Client: The site on my target, a DUF5615 domain-containing protein from a Chloroflexota bacterium, mixes greasy side chains with charged ones across helices and loops. How does a nanobody cover the first kind while accommodating the second?

The target is: MSQPKIRFYLDENMDPKISEQLRRRGLDALSARDVGLLNVADGVQLRFAAAHGRVLCSKDSDFADPANWVVKHDGIAYFPDRSVSIGYAINALLELYRKETAENLKNSLRYL

The starting nanobody is: EVQLVESGGGLVQAGGSLRLSCVASGIDLLSISLAWYRQPPGNERDWVATITPAGSASADSVKGRFTVSRDNAKNTLYLQMNSLEPEDTATYYCWDIDSDIWGQGTLVTVSS

Folding the sequences together gives this model.
Amino acid sequence: MSQPKIRFYLDENMDPKISEQLRRRGLDALSARDVGLLNVADGVQLRFAAAHGRVLCSKDSDFADPANWVVKHDGIAYFPDRSVSIGYAINALLELYRKETAENLKNSLRYL
Amino acid sequence: EVQLVESGGGLVQAGGSLRLSCVASGIDLLSISLAWYRQPPGNERDWVATITPAGSASADSVKGRFTVSRDNAKNTLYLQMNSLEPEDTATYYCWDIDSDIWGQGTLVTVSS
Repeated sequence: MSQPKIRFYLDENMDPKISEQLRRRGLDALSARDVGLLNVADGVQLRFAAAHGRVLCSKDSDFADPANWVVKHDGIAYFPDRSVSIGYAINALLELYRKETAENLKNSLRYL
Repeated sequence: EVQLVESGGGLVQAGGSLRLSCVASGIDLLSISLAWYRQPPGNERDWVATITPAGSASADSVKGRFTVSRDNAKNTLYLQMNSLEPEDTATYYCWDIDSDIWGQGTLVTVSS
């Protein structure tokens, strides 16, 4: 049985080179810069990711608190160490893509 | 009561143009994040364009052909669609991302 592949949405606190590199590897990734959602509330970021069926990738600890989940969503990939390299972030998201399904990530949080 | 009402859809020949309108009542569109989405027949909703006070962006598939704008005096969001293709056939929705309010949609059919 075929499972839907994970699609990514990178919050504005993630380096846009990460989404570029994921796309070069054939993954479906967008950034807040790509969609014109800079300097908007965290709720807007989560709503957009959810409406587009995408895992929200962020360094913002507010997303790690379920009290802040304004909508049901397609997953949150949270980076607790704000100093991680671009290379580390790319590899972490590639690993998530390989080991998880889009269905398993619904309304779930992953620390990366 | 907050409402968004789309209009301006219809049947158009490939290469033609349409302008969609989204009129808001009960909410002021000036300072919020707004988007156009479309749902092709038998498919999921897909992002078309976003506009915020800081600027706008559009999907690669419509870039250069579709322009999002708003008229604050009329509390109206617009989508100008030029060089229409049959693949643009869809129900078009406007979305207030901050309040999570969607319009009812307006159907655009592009014939070859």

Consultant: Take each variant against the incumbent, the best design so far. The structures and binding effects, however plausible, are predictions rather than measurements. Numbering runs sequentially along each chain, with no antibody scheme.

Client: Binder Ala57, in CDR2, rests against target Val35. Should I worry that A57Y might wreck binding?

Consultant: Yes, binding is predicted to worsen. The tyrosine also reaches target Gly36, and binder Tyr37 gains a hydrogen bond to target His52, so the contacts don't explain the loss.

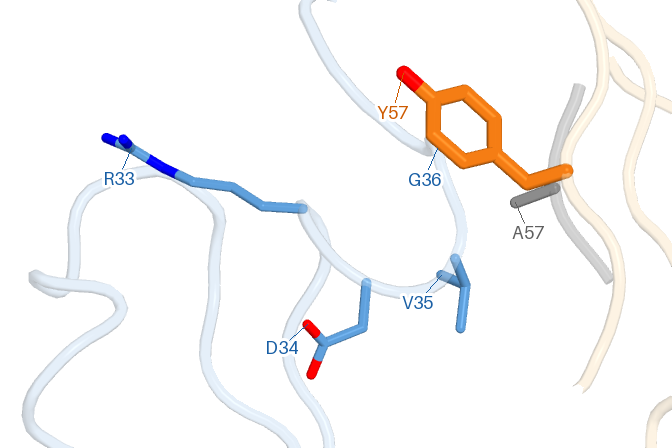
A57Y beside target Arg33, Asp34, Val35 and Gly36, with the old side chain gray, the new one orange and target residues blue. Throughout, dashed lines are the polar contacts of just the one model drawn; some don't hold up in repeat predictions, and the text doesn't count them.

Client: Binder Ser33, in CDR1, touches target Val44. Does S33R enhance binding?

Consultant: No, it sharply reduces predicted binding. Arginine adds target Val40, and binder Asp46 pairs with target Arg7, but binder Asp100 loses its salt bridge to target Arg47, and packing elsewhere suffers. The long side chain probably shifts the binder.

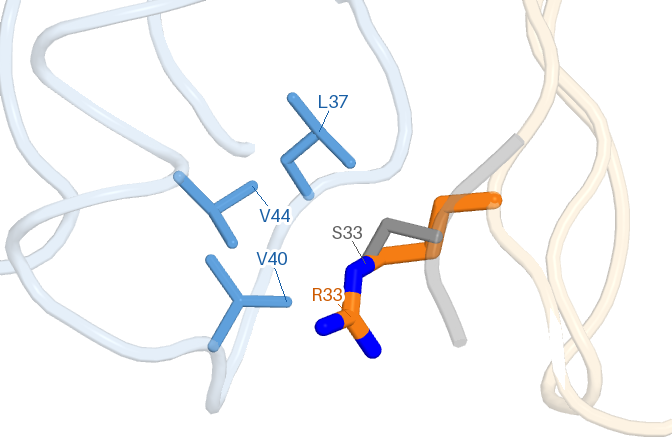
S33R with target Leu37, Val40 and Val44.

Client: Binder Asp100, in CDR3, makes that salt bridge. Does D100R compromise recognition?

Consultant: Yes, severely in the prediction. No reliable bound arrangement emerges, plausibly because a positive charge now faces target Arg47.

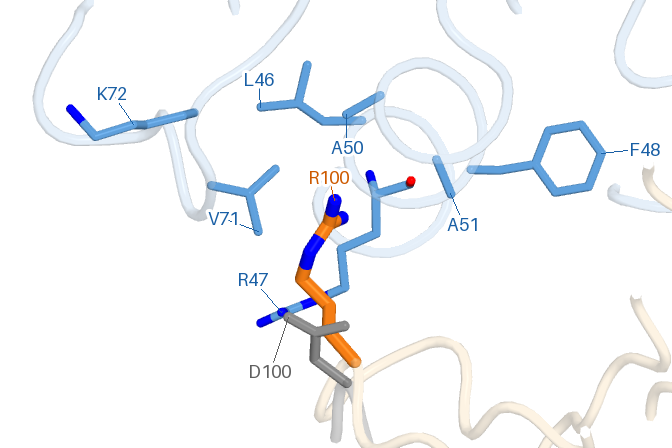
D100R overlaid on the incumbent's pose, near target Arg47, Phe48, Ala51 and Val71.

Client: Back to binder Ala57, against target Val35. Give me a call on A57N: keep, cut, or indifferent?

Consultant: Cut; predicted binding worsens. Asparagine retains that contact and hydrogen-bonds to the backbone of target Asp34, which may not repay stripping water from its amide.

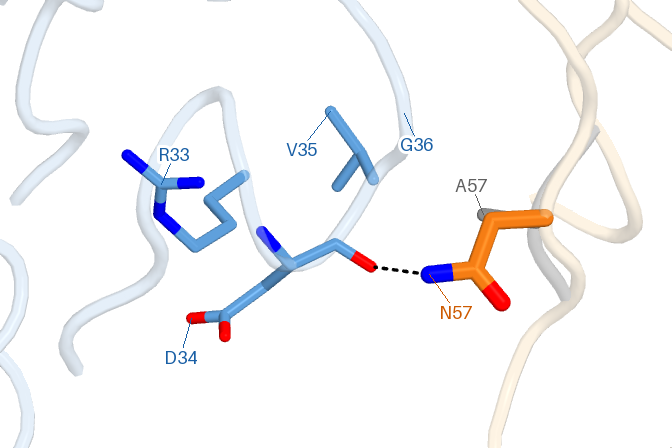
A57N with target Arg33 through Gly36.

Client: Binder Ile97, in CDR3, lies against target Val44 and Arg47, and its backbone hydrogen-bonds to that arginine. Should I fear I97P?

Consultant: Yes, binding is predicted to be far worse, with no dependable docking. Proline constrains the backbone, and could disturb both the bond and the packing.

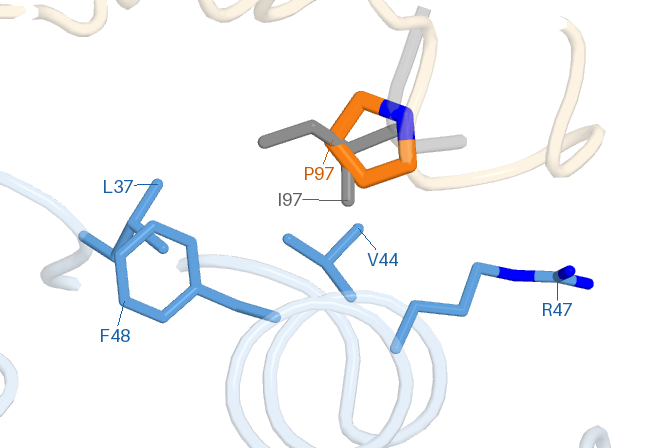
I97P overlaid on the incumbent's pose, with target Leu37, Val44, Arg47 and Phe48.

Client: Binder Thr52, in CDR2, grazes target Gly36, Leu37 and Val40, while Asp98, in CDR3, contacts target Val44. Does T52A with D98N enhance binding?

Consultant: No, predicted binding is about the same, so the incumbent stays. Both new residues only brush the target, while binder Ile97 picks up target Leu37. Neither original side chain seems essential.

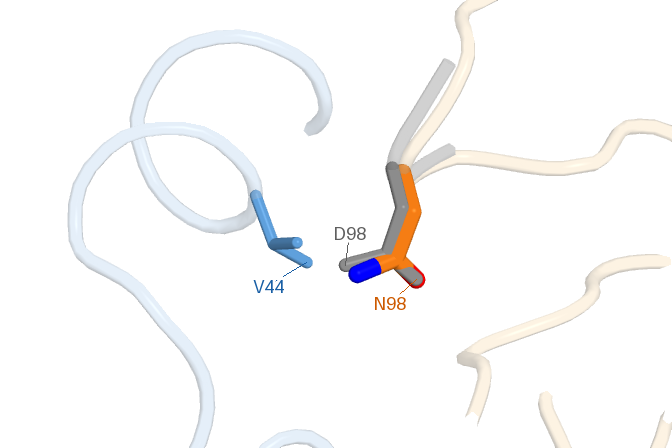
D98N with target Val44.

Client: Does T52F with I97W compromise recognition? That replaces the lightly engaged threonine and the isoleucine on target Val44 and Arg47.

Consultant: Yes, predicted recognition suffers badly, and the binder's placement becomes uncertain. The rings may be too bulky, though neither can be blamed alone.

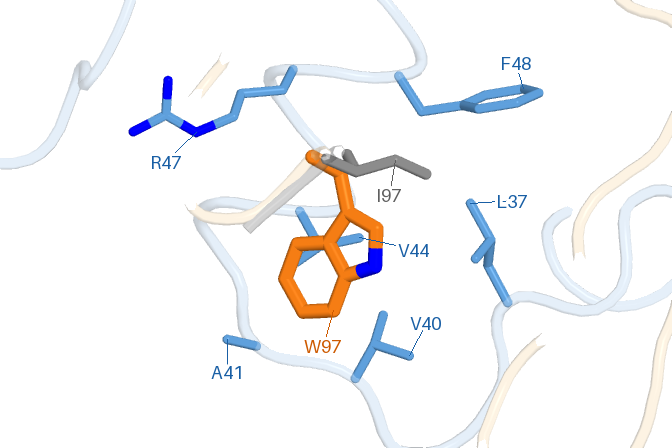
I97W overlaid on the incumbent's pose, near target Leu37, Val40, Val44 and Arg47.

Client: Binder Ile97 and Asp98 both touch target Val44. Keep or cut I97L with D98R?

Consultant: Cut; computed binding falls steeply, with no trustworthy complex. Leucine's different branching, a positive charge near target Arg47, or both could be responsible.

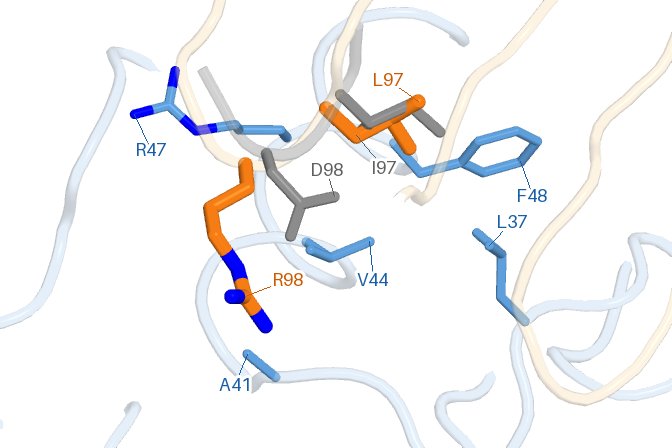
I97L and D98R with target Leu37, Ala41, Val44, Arg47 and Phe48.

Client: Binder Ser33 meets target Val44, and binder Ala57 meets target Val35. Should S33A with A57M worry me?

Consultant: No, the pair is expected to enhance binding, and this becomes the incumbent. Both contacts persist, methionine adds target Gly36, and binder Tyr37 bonds to target His52. That bond also appears with A57Y, so it cannot alone explain the gain. Small or flexible nonpolar groups may suit these valines, but neither change is isolated.

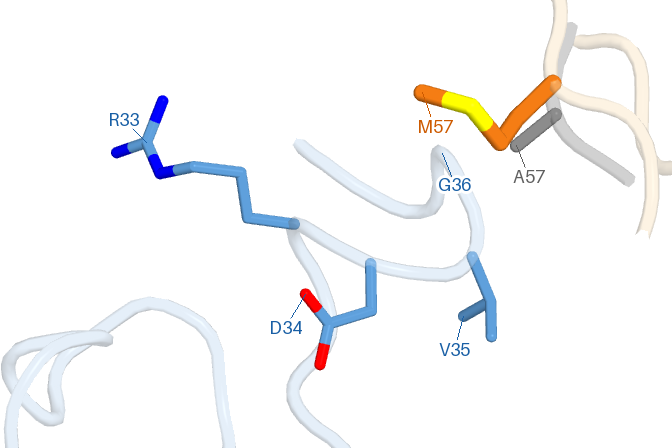
A57M with target Arg33 through Gly36.

Client: Binder Met57 now covers target Val35 and Gly36, while binder Asp98 touches target Val44 and bonds through its backbone to target Arg47. Does M57I with D98E enhance binding?

Consultant: No, it reduces predicted binding. Both positions keep their packing and binder Ile97 gains target Leu37, but the backbone bond disappears and binder Ala33 leaves target Val44. Those losses may explain it, and either change could cause them.

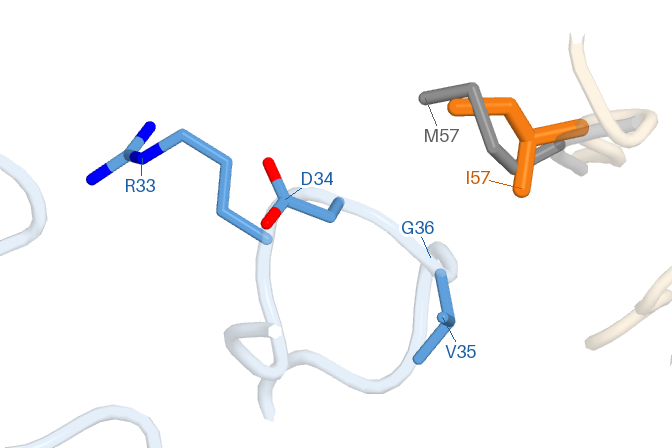
M57I with target Arg33 through Gly36.

Client: Binder Trp95, in CDR3, spans target Arg47, Phe48 and Ala51, and binder Asp100 leans on that arginine. Does W95V with D100Y compromise recognition?

Consultant: Yes, modelled recognition is far poorer, without a credible binding mode. Losing a broad ring and a negative charge together probably leaves this helix poorly matched.

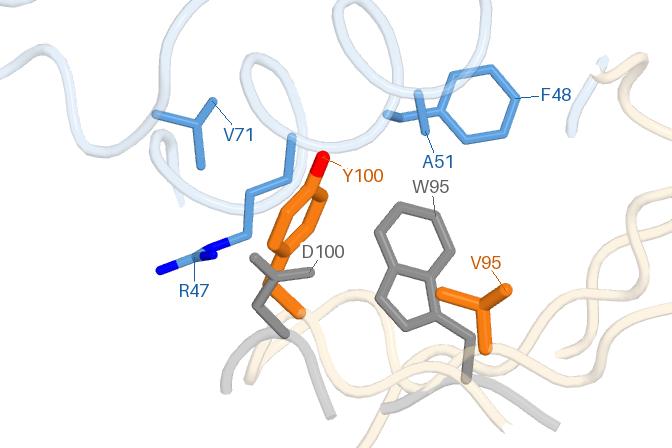
W95V and D100Y with target Arg47, Phe48, Ala51 and Val71.

Client: Binder Thr50, in CDR2, hydrogen-bonds to the backbone of target Val35 and contacts target Leu37. Your call on T50N?

Consultant: Keep; predicted binding improves, making this the incumbent. Asparagine preserves both interactions, and binder Ile97 regains its backbone bond to target Arg47. The amide's longer reach may let the binder settle better.

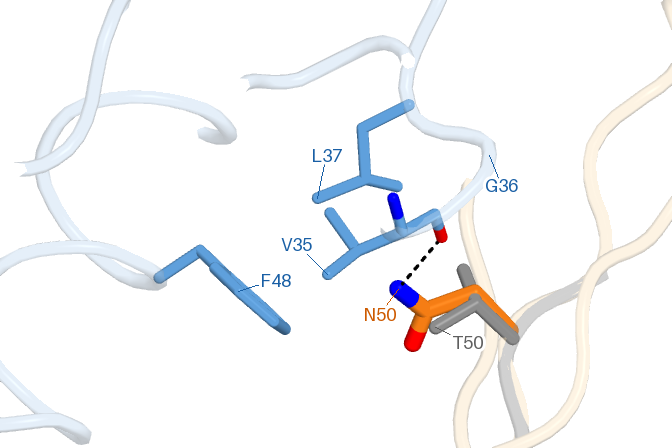
T50N with target Val35, Gly36, Leu37 and Phe48.

Client: Binder Ile32, in CDR1, has no consistent contact with the target. Could I32E wreck binding?

Consultant: No, it is predicted to enhance it, and joins the incumbent. Glutamate makes no lasting contact either, though binder Ile97 gains target Leu37. Any benefit is presumably indirect.

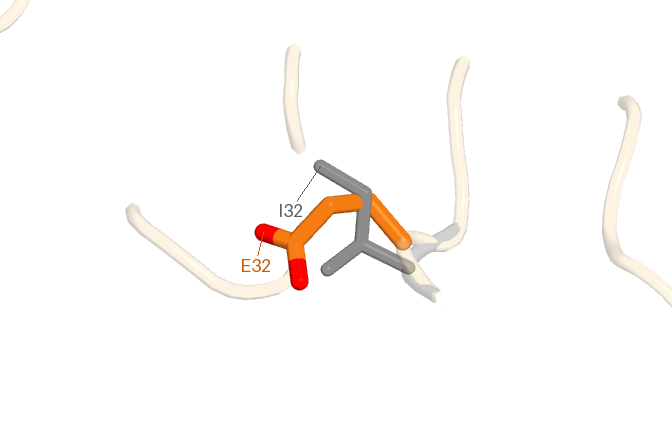
I32E, with no target residue near enough to draw.

Client: Binder Asp100 is salt-bridged to target Arg47 in this incumbent. Does D100E enhance binding?

Consultant: No, it greatly reduces predicted binding. Glutamate keeps the bridge and reaches target Val71, and binder Asp98 also pairs with the arginine, but binder Ile97 loses its backbone bond there. The extra methylene may upset the geometry despite conserving charge.

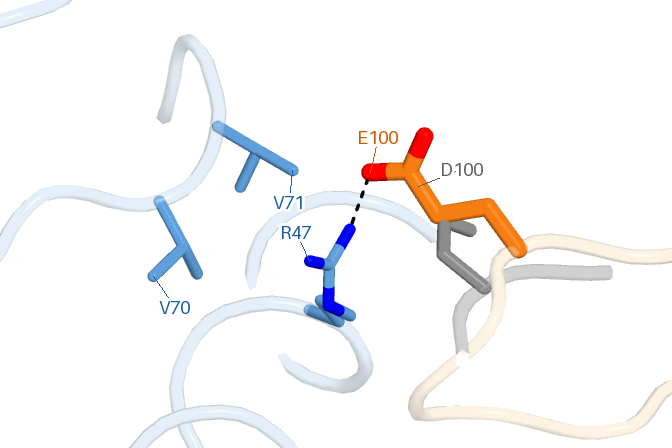
D100E with target Arg47, Val70 and Val71.

Client: Binder Asn50 engages target Val35 and Leu37, while binder Ile97 meets target Leu37, Val44 and Arg47. Does N50M with I97W compromise recognition?

Consultant: Yes, predicted recognition drops heavily, leaving no convincing placement. Methionine cannot reproduce the amide's hydrogen bond, and tryptophan may crowd the site; their shares are unknown.

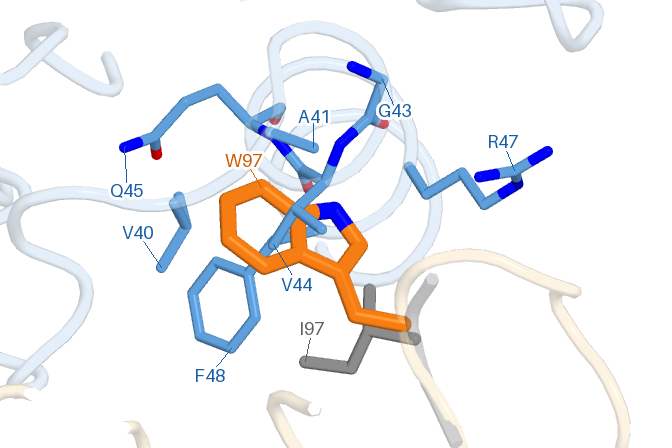
I97W overlaid on the incumbent's pose, near target Val40, Val44, Arg47 and Phe48.

Client: Starting from those same contacts, what about N50K with I97Y: keep, cut, or indifferent?

Consultant: Cut; expected binding is much weaker, and the docking is unresolved. A charge beside target Leu37, an oversized ring, or both may be at fault.

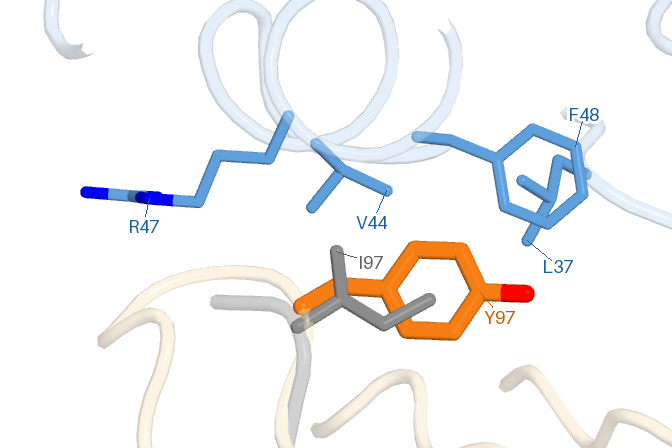
I97Y overlaid on the incumbent's pose, with target Leu37, Val44, Arg47 and Phe48.

Client: Which design comes out best?

Consultant: The one carrying I32E, S33A, T50N and A57M. It is predicted to bind far better than the start, with a confidently modelled interface.

Its sequence is: EVQLVESGGGLVQAGGSLRLSCVASGIDLLSEALAWYRQPPGNERDWVANITPAGSMSADSVKGRFTVSRDNAKNTLYLQMNSLEPEDTATYYCWDIDSDIWGQGTLVTVSS

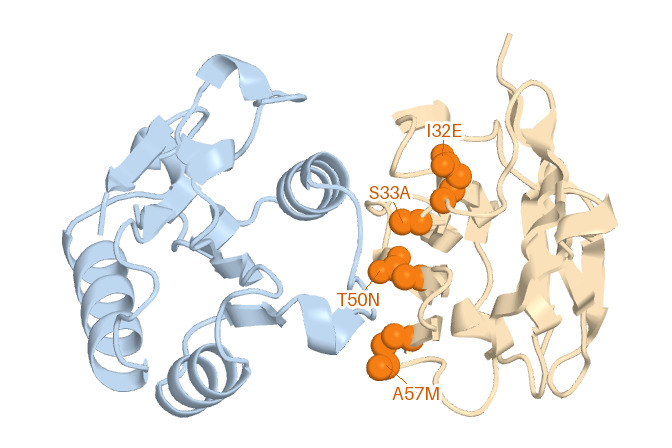
The final complex, with the target pale blue, the binder pale orange and side chains that differ from the start as orange spheres.

Client: So what does this target want from a binder?

Consultant: The predictions favor a CDR3 fitted closely around target Arg47. On the binder, that means a broad aromatic at Trp95, a branched aliphatic at Ile97, backbone hydrogen bonds from Ile97 and Asp98, and the short carboxylate of Asp100.

Alongside, framework Trp47 covers target Val35, Phe48 and His52, and framework Tyr37 bonds to that histidine, although no variant tests either. Asparagine is favored at binder position 50, bonding to the backbone of target Val35. Binder Ala33 and Met57 are favored as a pair against the target's valines, as is Glu32 outside the contact surface.

They argue against arginine at binder position 33, tyrosine or asparagine at 57, proline at 97, and either charge reversal or extra length at 100. Aromatics at 97 also look risky, though they appear only with other changes. An added contact seems worth little here if it disturbs the fit around target Arg47.